Biochemist: The target is a transcriptional regulator from Mycobacterium, possibly just one domain of it.

Target sequence: MHDQVLRQAIESRRGWLFKHTGDGVCAAFVSPRCAVDVAEGLTEAAEATRNPAMLCYALLAVGYAFRDTDPARALAAMRRGLAIAQETGNRNVESHLAAVLCRVEAKYGEPLAALGYFGLAIHNHHESGNTTMISTPLAILAAFFDRLERFEAAATIAGFAFGPVTATSFPELTSAIAHLRDVLGNDTYVSLSNAGANLTATAMANYAFDQIDRFRTELEQAR

Starting binder sequence: SKKIIKELMKIFLRLFKKLLGDDSDLFKDIDIDNLDPDDFQDDVMSDFGPRLKKAIKEKFANGGDPEVLLNLLEAFLDIMEFFS

Predicted complex (target, then binder):
């Protein structure tokens, strides 16, 4: 006990050059360096496996860990993972990375970058025929469109994407639906939501691609 | 695949064991090197995950911010579900 307290004090004073000690990594002091050492340790362990998919998932975990406290670090890690997944042809890992990237970029980043990741995530699930997983990027997209005042598209996509899993997994979708009911009125929201809910997964994917393209063009012209 | 999930489990478990210390009761019955991914994956959501979350919060009870480590645990649980 006494030795452990002294050890932690020593490690805290010396900074993070001791990132491989392990013990006392998360000292009682608030330290951004402790979190960085954890992320570097995870990445190094994944690299040692020599399996690119392992590294991609380690980088995804880093993105998850820092998504609210250091979004720039999170995005950098996940972009690196995405590049590796694309270079190695791993569509499954690419889809997971795109789904998290679109959410973090939509919340903290640039709308044009977010639209790119939405397109990638929806495209990959559409091409693989994964009608269950496609609702994840669509739920996030609906909330994103609501925030950026594309209300009709948001309501239509929300109608398709809303369900028990997406309602609990994405609080932003539930908040967006409440806001869309207020802005559009209940009758208009229900009409658009039902239209979206009645689309096939293929028709919804094509609708989303069209809306992403239109908004991207508008944003590029406004720059 | 089961190979990827097994290696991910080992990496995450070794990381959390190192962070929580050698005397954590949480890891006393887990042979990380010989982990059966199917048995462990079933237990992770119902027992191990909640216990690990509690242990992380307790480590920071006297100061510091556990948010990054709690988010890392969430990422681990989500990756486990990707392979279930």
């Amino acid at each position: 006990m006494h030795d452990q307290v002294l050890r932690q004090a020593i490690e805290s004073r010396r900074g993070w050059l001791f990132k491989h000690t392990g013990d006392g990594v998360c000292a009682a002091f608030v330290s951004p360096r402790c979190a960085v050492d954890v992320a570097e340790g995870l990445t190094e362990a994944a690299e040692a496996t020599r399996n690119p998919a392992m590294l991609c998932y380690a980088l995804l975990a880093v993105g998850y860990a820092f998504r609210d406290t250091d979004p720039a670090r999170a995005l950098a890690a996940m972009r690196r993972g995405l590049a590796i997944a694309q270079e190695t042809g791993n569509r499954n890992v690419e889809s997971h990375l795109a789904a998290v990237l679109c959410r973090v970029e939509a919340k903290y980043g640039e709308p044009l970058a977010a639209l790119g990741y939405f397109g990638l995530a929806i495209h990959n699930h559409h091409e693989s025929g994964n009608t269950t997983m496609i609702s994840t990027p669509l739920a996030i997209l609906a909330a994103f469109f609501d925030r950026l005042e594309r209300f009709e598209a948001a309501a239509t996509i929300a109608g398709f994407a809303f369900g028990p899993v997406t309602a609990t997994s994405f609080p932003e979708l539930t908040s967006a639906i409440a806001h869309l009911r207020d802005v559009l009125g209940n009758d208009t929201y229900v009409s658009l939501s039902n239209a979206g809910a009645n689309l096939t997964a293929t028709a919804m994917a094509n609708y989303a691609f069209d809306q992403i393209d239109r908004f991207r063009t508008e944003l590029e012209q406004a720059r | 695949s089961k190979k990827i999930i097994k290696e991910l489990m080992k990496i995450f478990l070794r990381l959390f064991k190192k962070l929580l210390g050698d005397d954590s009761d949480l890891f006393k019955d887990i042979d990380i090197d010989n982990l059966d991914p199917d048995d462990f994956q079933d237990d992770v959501m119902s027992d191990f995950g909640p216990r690990l979350k509690k242990a992380i919060k307790e480590k920071f009870a006297n100061g510091g911010d556990p948010e990054v480590l709690l988010n890392l645990l969430e990422a681990f649980l989500d990756i486990m579900e990707f392979f279930s």

Structural biologist: All the structures and binding changes here are computed predictions, not measurements.

Biochemist: The first step is N71W, in the binder's third helix. What happens?

Structural biologist: Predicted affinity decreases sharply. N71 lies against the target's A65 and hydrogen-bonds to its backbone. Tryptophan gives that up and meets the target's L60, A61 and H96, with the binder docked differently. The ring is probably too large for the original arrangement, so we keep the starting design.

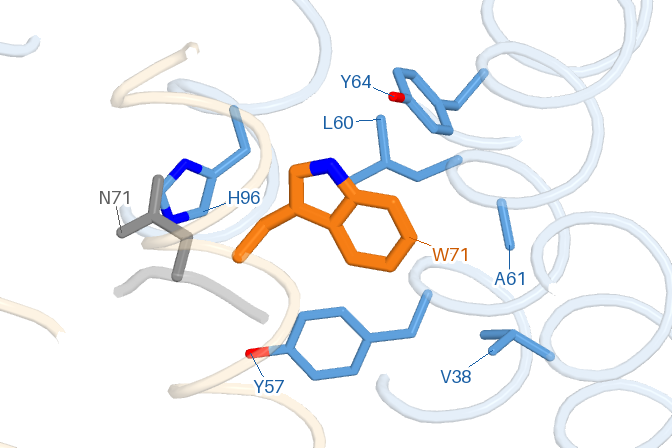
N71W with the old binder laid onto the new pose, showing the old side chain in gray, the new one in orange and target residues, including L60, A61 and H96, in blue. These views use one predicted model apiece and draw its polar contacts as dashes; the description keeps to bonds found in a majority of the models.

Biochemist: What about F83L, near the end of that helix?

Structural biologist: Predicted affinity is essentially unchanged. Both side chains rest against the target's Y57, which suggests that this contact doesn't need an aromatic ring. With nothing gained, F83 stays.

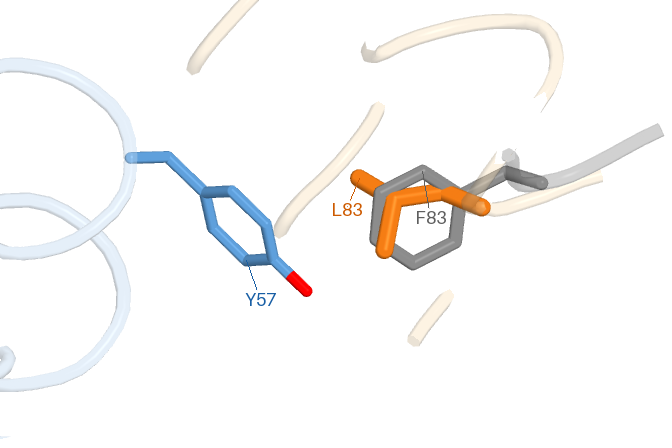
F83L beside the target's Y57.

Biochemist: And L8Y, in the first helix?

Structural biologist: That is predicted to weaken binding. Leucine touches the target's M54 and Y57, while tyrosine keeps only Y57. The binder picks up contacts with the target's H2 and L6, but loses others, including N71's hydrogen bond. The bulkier ring seems to unsettle the fit, and L8 is retained.

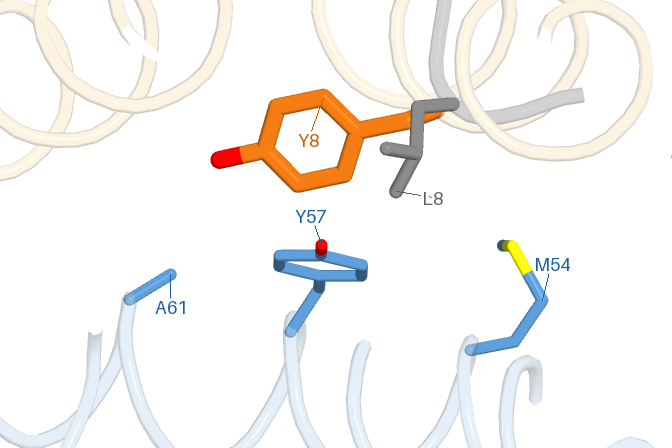
L8Y with the target's M54, Y57 and A61.

Biochemist: How does the binder fare with L19Y and N71A together?

Structural biologist: It is predicted to bind about as tightly as before. Y19 extends leucine's contact with the target's V38 to C34 and D37. A71 still touches the target's A65 but has no side-chain hydrogen bond, and the binder shifts. Gains and losses may cancel, though the pair does suggest that this bond is dispensable. Neither mutation is kept.

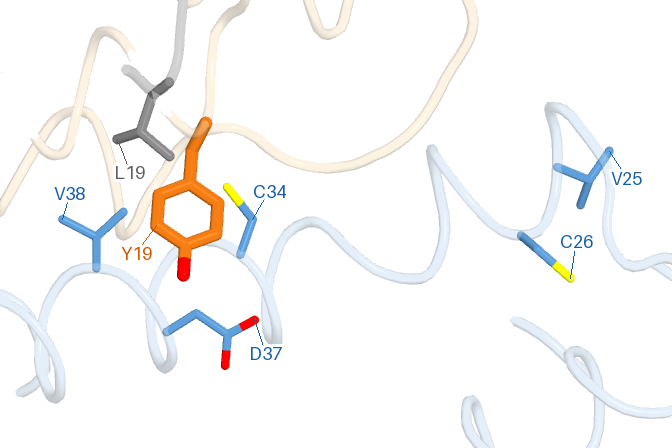
L19Y with the target's C34, D37 and V38.

Biochemist: Next come G63D in the second helix and E74P in the third.

Structural biologist: Predicted affinity is far lower. The binder's G63 has no stable contact, whereas E74 forms a salt bridge with the target's R67. The variant can't be placed reliably, so its contacts are unknown. Proline could disrupt the helix as well as remove the charge, but losing a flexible glycine could also matter. Both are discarded.

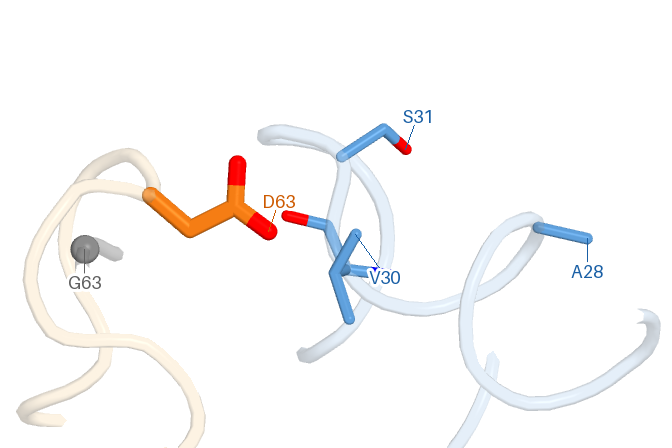
G63D with the target's A28, V30 and S31.

Biochemist: What does L15V do in the first helix?

Structural biologist: It is predicted to strengthen binding. Leucine sits against the target's V38 and L42, and the shorter valine only grazes them. Reduced contact doesn't explain the gain, although a smaller hydrophobic residue might let the surrounding helices settle more comfortably. This becomes the current lead.

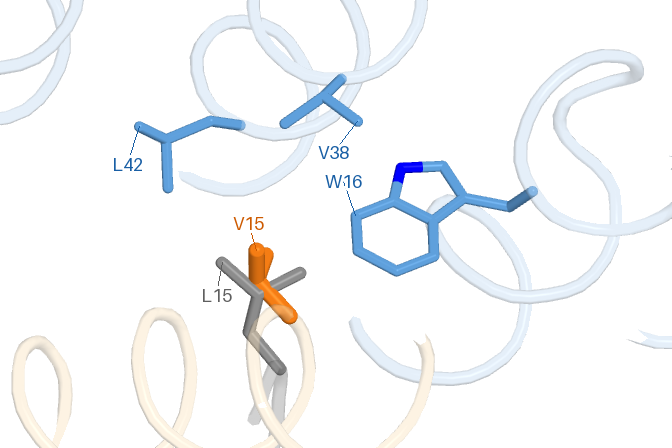
L15V with the target's W16, V38 and L42.

Biochemist: On that background, what about F60Q in the second helix with N71H?

Structural biologist: The variant is expected to be a much weaker binder. In the current lead, the binder's F60 touches the target's V30, while N71 lies by A65 and now hydrogen-bonds to the backbone of the target's Y64. No dependable arrangement emerges after the mutations. Lost hydrophobic contact and a ring crowding position 71 are both plausible causes, and we carry neither mutation forward.

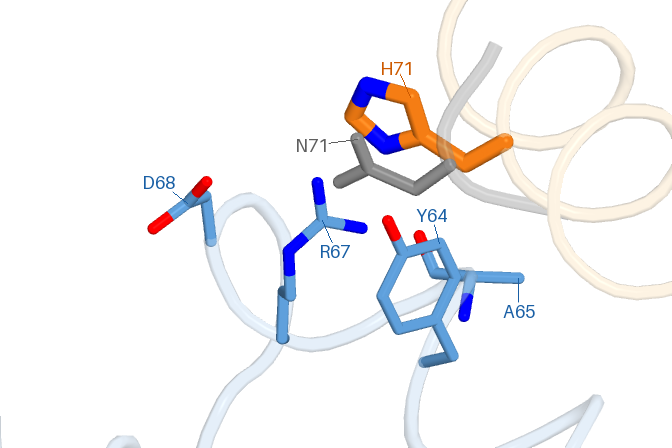
N71H with the target's Y64, A65, R67 and D68.

Biochemist: And F82Q, late in the third helix?

Structural biologist: Predicted affinity holds about level. Phenylalanine touches the target's Y57, N92 and H96, while glutamine keeps only H96 and hydrogen-bonds to it. As the binder shifts, E74 trades its salt bridge for a hydrogen bond to the target's Y64, and D78 loses its own bond to that tyrosine. These interactions look partly interchangeable. F82 remains.

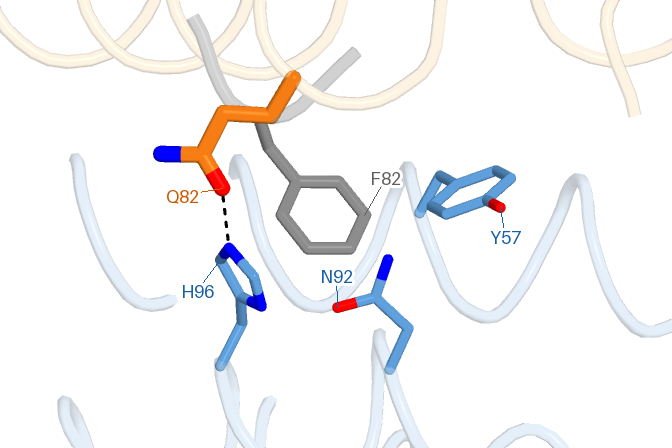
F82Q with the target's Y57, N92 and H96.

Biochemist: The next step is L69F, early in the same helix.

Structural biologist: Predicted affinity increases. Leucine has no consistent contact with the target, but phenylalanine reaches its F29 and V38. The longer side chain probably covers hydrophobic surface that was going unused. L69F joins L15V in the current lead.

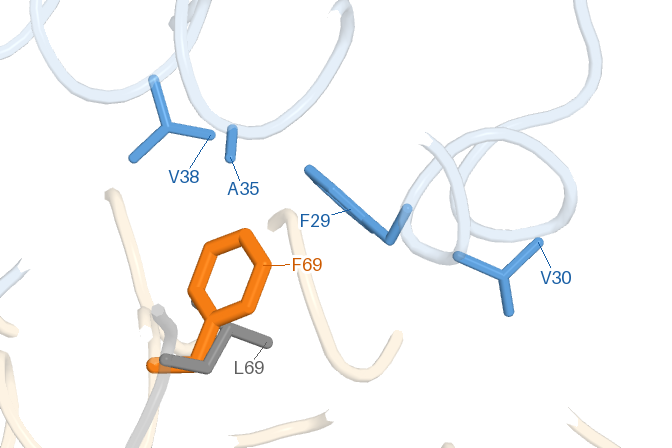
L69F with the target's F29, V30, A35 and V38.

Biochemist: What comes of I4F in the first helix plus A61G in the second?

Structural biologist: This design is predicted to bind more tightly. I4 only brushes the target's N51, A53 and M54, whereas F4 sits against all three and Y57. The binder's I11 also exchanges the target's L42 for M54, and V15 settles against L42. Binder position 61 makes no lasting contact with either residue. The ring offers a visible explanation, but glycine could act indirectly, so credit belongs to the pair. Both enter the current lead.

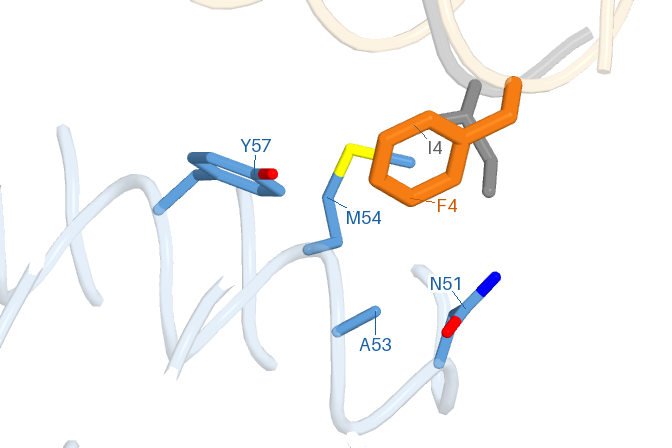
I4F with the target's N51, A53, M54 and Y57.

Biochemist: How about L8W, one turn along the first helix?

Structural biologist: Predicted affinity decreases. Tryptophan keeps leucine's contacts with the target's M54 and Y57 and adds A58. However, the binder's N71 and D78 both lose their hydrogen bonds to the target's Y64, and F4 leaves N51. As with tyrosine here, extra bulk appears to disturb distant parts of the interface. Leucine stays.

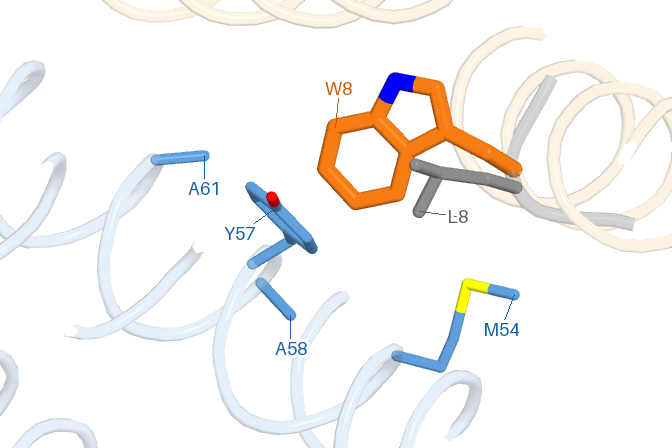
L8W with the target's M54, Y57, A58 and A61.

Biochemist: What if the binder gains a hydroxyl through F69Y?

Structural biologist: There is no real change in predicted affinity. In the current lead, F69 lies against the target's A35 and V38. Tyrosine preserves both contacts and hydrogen-bonds to the A35 backbone. That bond may only repay the cost of taking the hydroxyl out of water, and we keep phenylalanine.

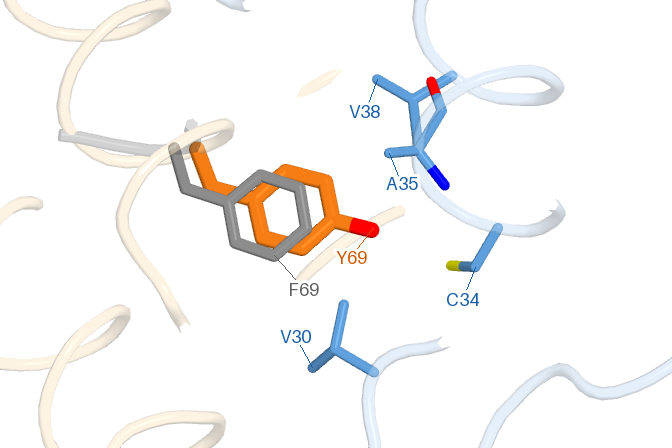
F69Y with the target's V30, A35 and V38.

Biochemist: And I79K with F83W, both in the third helix?

Structural biologist: Together they are predicted to weaken binding greatly. I79 and F83 both lean on the target's Y57, and the variant has no trustworthy docking arrangement. Lysine may bring charge into a hydrophobic contact, or tryptophan may be too big. Tolerance of leucine at 83 doesn't tell us which. The current lead stands.

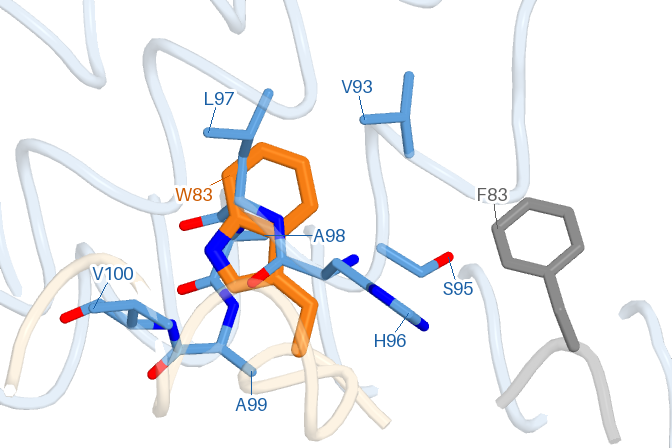
F83W with the variant laid onto the earlier design's pose, near the target's H96, A99 and V100.

Biochemist: Back in the first helix, what does L19P do?

Structural biologist: Predicted affinity is much lower. L19 has no persistent target contact in the current lead, and proline just skims the target's V38. Elsewhere, N71's hydrogen bond moves from the target's Y64 to A65, and D78 loses its close fit against Y64. Those small changes hardly explain the loss. Proline lacks the backbone NH that a helix uses for hydrogen bonding, so distortion is a likelier cause. It isn't kept.

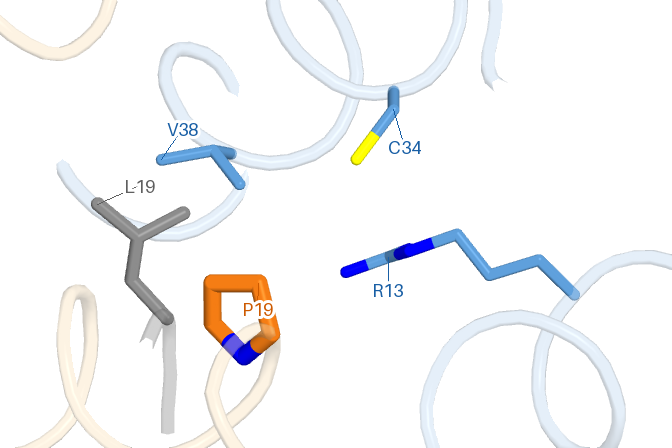
L19P with the target's R13, C34 and V38.

Biochemist: What about F4L?

Structural biologist: Predicted affinity stays about the same. Leucine holds on to the target's A53 and M54 while giving up N51 and Y57. The ring's wider reach seems unnecessary, which cautions against crediting it alone for the earlier gain. F4 stays in the current lead.

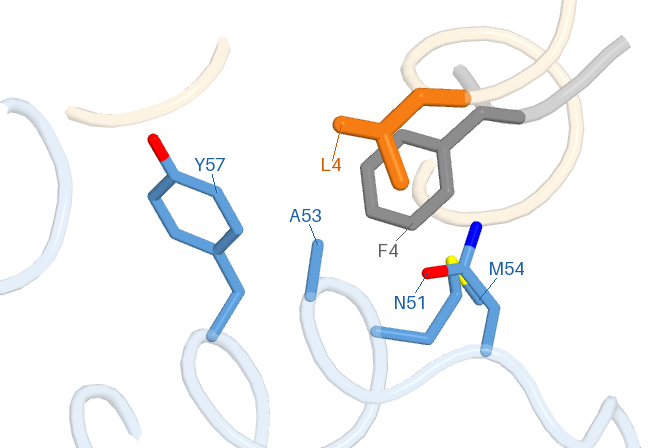
F4L with the target's N51, A53, M54 and Y57.

Biochemist: And F4N combined with V15F?

Structural biologist: That is expected to be a far weaker binder. N4 hydrogen-bonds to the target's N51 and touches M54, but loses A53 and Y57. F15 meets the target's V38 in place of L42, and the binder's I11 and F12 lose M54 and L42 respectively. A few new contacts form in the third helix. Polarity at 4, crowding at 15, or both could be responsible, and neither mutation is adopted.

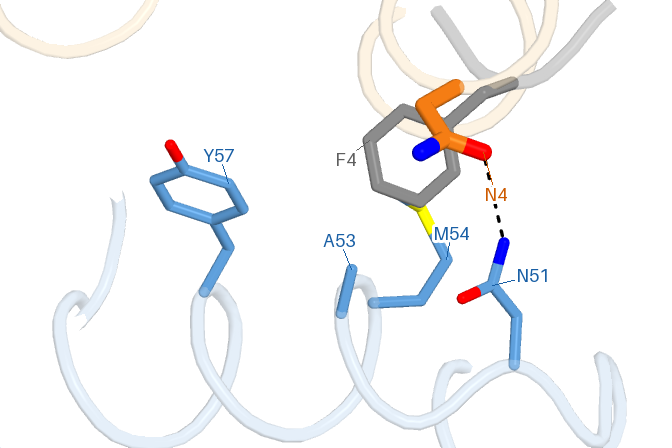
F4N with the target's N51, A53, M54 and Y57.

Biochemist: Next is K59E in the second helix with A75R in the third.

Structural biologist: Predicted affinity decreases steeply. The binder's K59 touches the target's A27, and A75 nestles against the target's A61 and Y64. The variant's placement is too uncertain to assign contacts. A long, charged arginine seems ill suited to alanine's tight space, though the charge reversal at 59 may contribute. We leave both out.

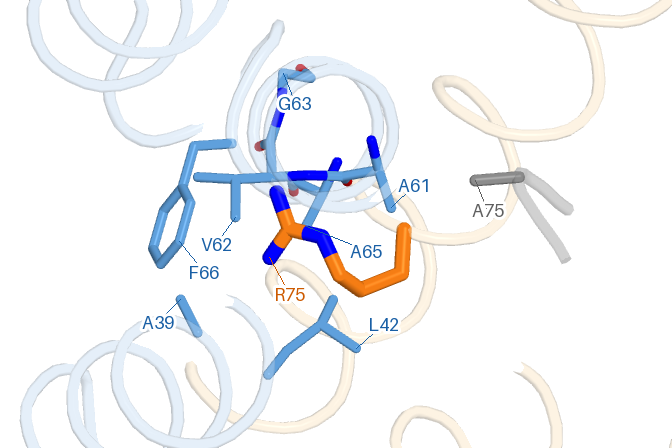
A75R with the variant laid onto the earlier design's pose, near the target's L42, A61 and A65.

Biochemist: What happens with E74W alone?

Structural biologist: It is predicted to bind far more weakly. E74 lies along the target's Y64 and pairs with R67, and with tryptophan no convincing complex emerges. Lost charge pairing may contribute, but the F82Q variant gave up that salt bridge at little predicted cost, so the ring's bulk may matter too. E74 stays.

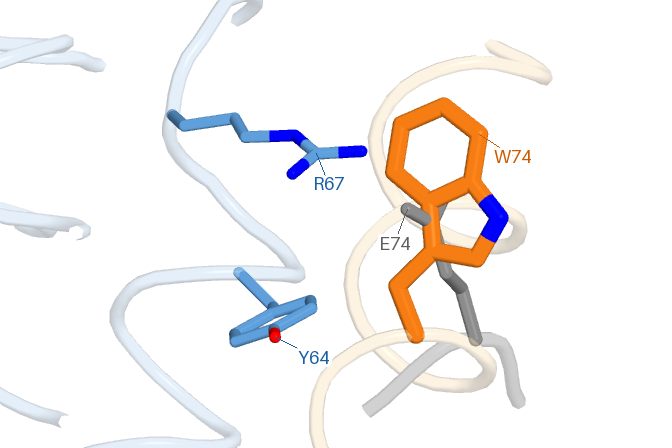
E74W with the variant laid onto the earlier design's pose, beside the target's Y64 and R67.

Biochemist: Which design comes out best overall?

Structural biologist: The one carrying I4F, L15V, A61G and L69F. Its predicted affinity is far higher than the starting design's, and its interface is modelled with confidence.

Final binder sequence: SKKFIKELMKIFLRVFKKLLGDDSDLFKDIDIDNLDPDDFQDDVMSDFGPRLKKAIKEKFGNGGDPEVFLNLLEAFLDIMEFFS

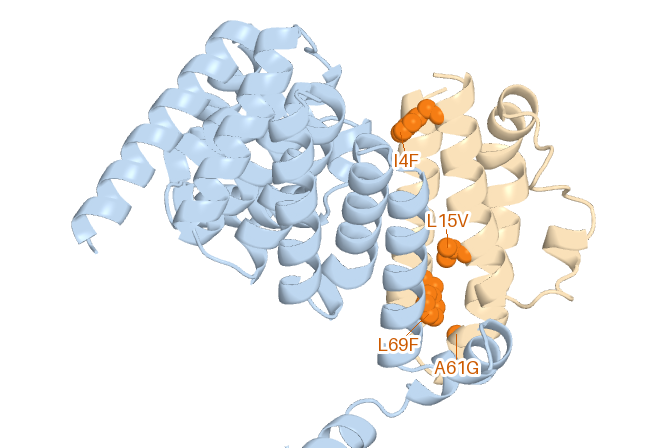
The whole final complex, with the target pale blue, the binder pale orange and side chains that differ from the start as orange spheres.

Biochemist: So what does this target want from a binder?

Structural biologist: The predictions favor a broad hydrophobic face with carefully sized side chains. In the binder's first helix, positions 4, 8, 11, 12 and 15 cover the target's L42, A45, M54, Y57 and A61. Phenylalanine or leucine serves at 4, leucine beats large aromatics at 8, and valine beats leucine at 15. The second helix contributes K59 and F60 near the target's A27 and V30.

In the third helix, the predictions favor phenylalanine or tyrosine at 69, against the target's A35 and V38. The binder's V68, L72 and small A75 cover the target's surface around A61 and A65, while I79 and either phenylalanine or leucine at 83 meet its Y57. Position 82 accepts phenylalanine or glutamine by the target's H96. The binder's N71, E74 and D78 supply polar contacts to the target's Y64 and R67, although no single bond looks indispensable.

The predictions argue against proline within helices and large rings at 8, 71 or 74. Charges at 75 or 79 also look risky, though they appear only in paired mutations. An extra contact or hydrogen bond seems worthwhile only if the rest of the interface still fits.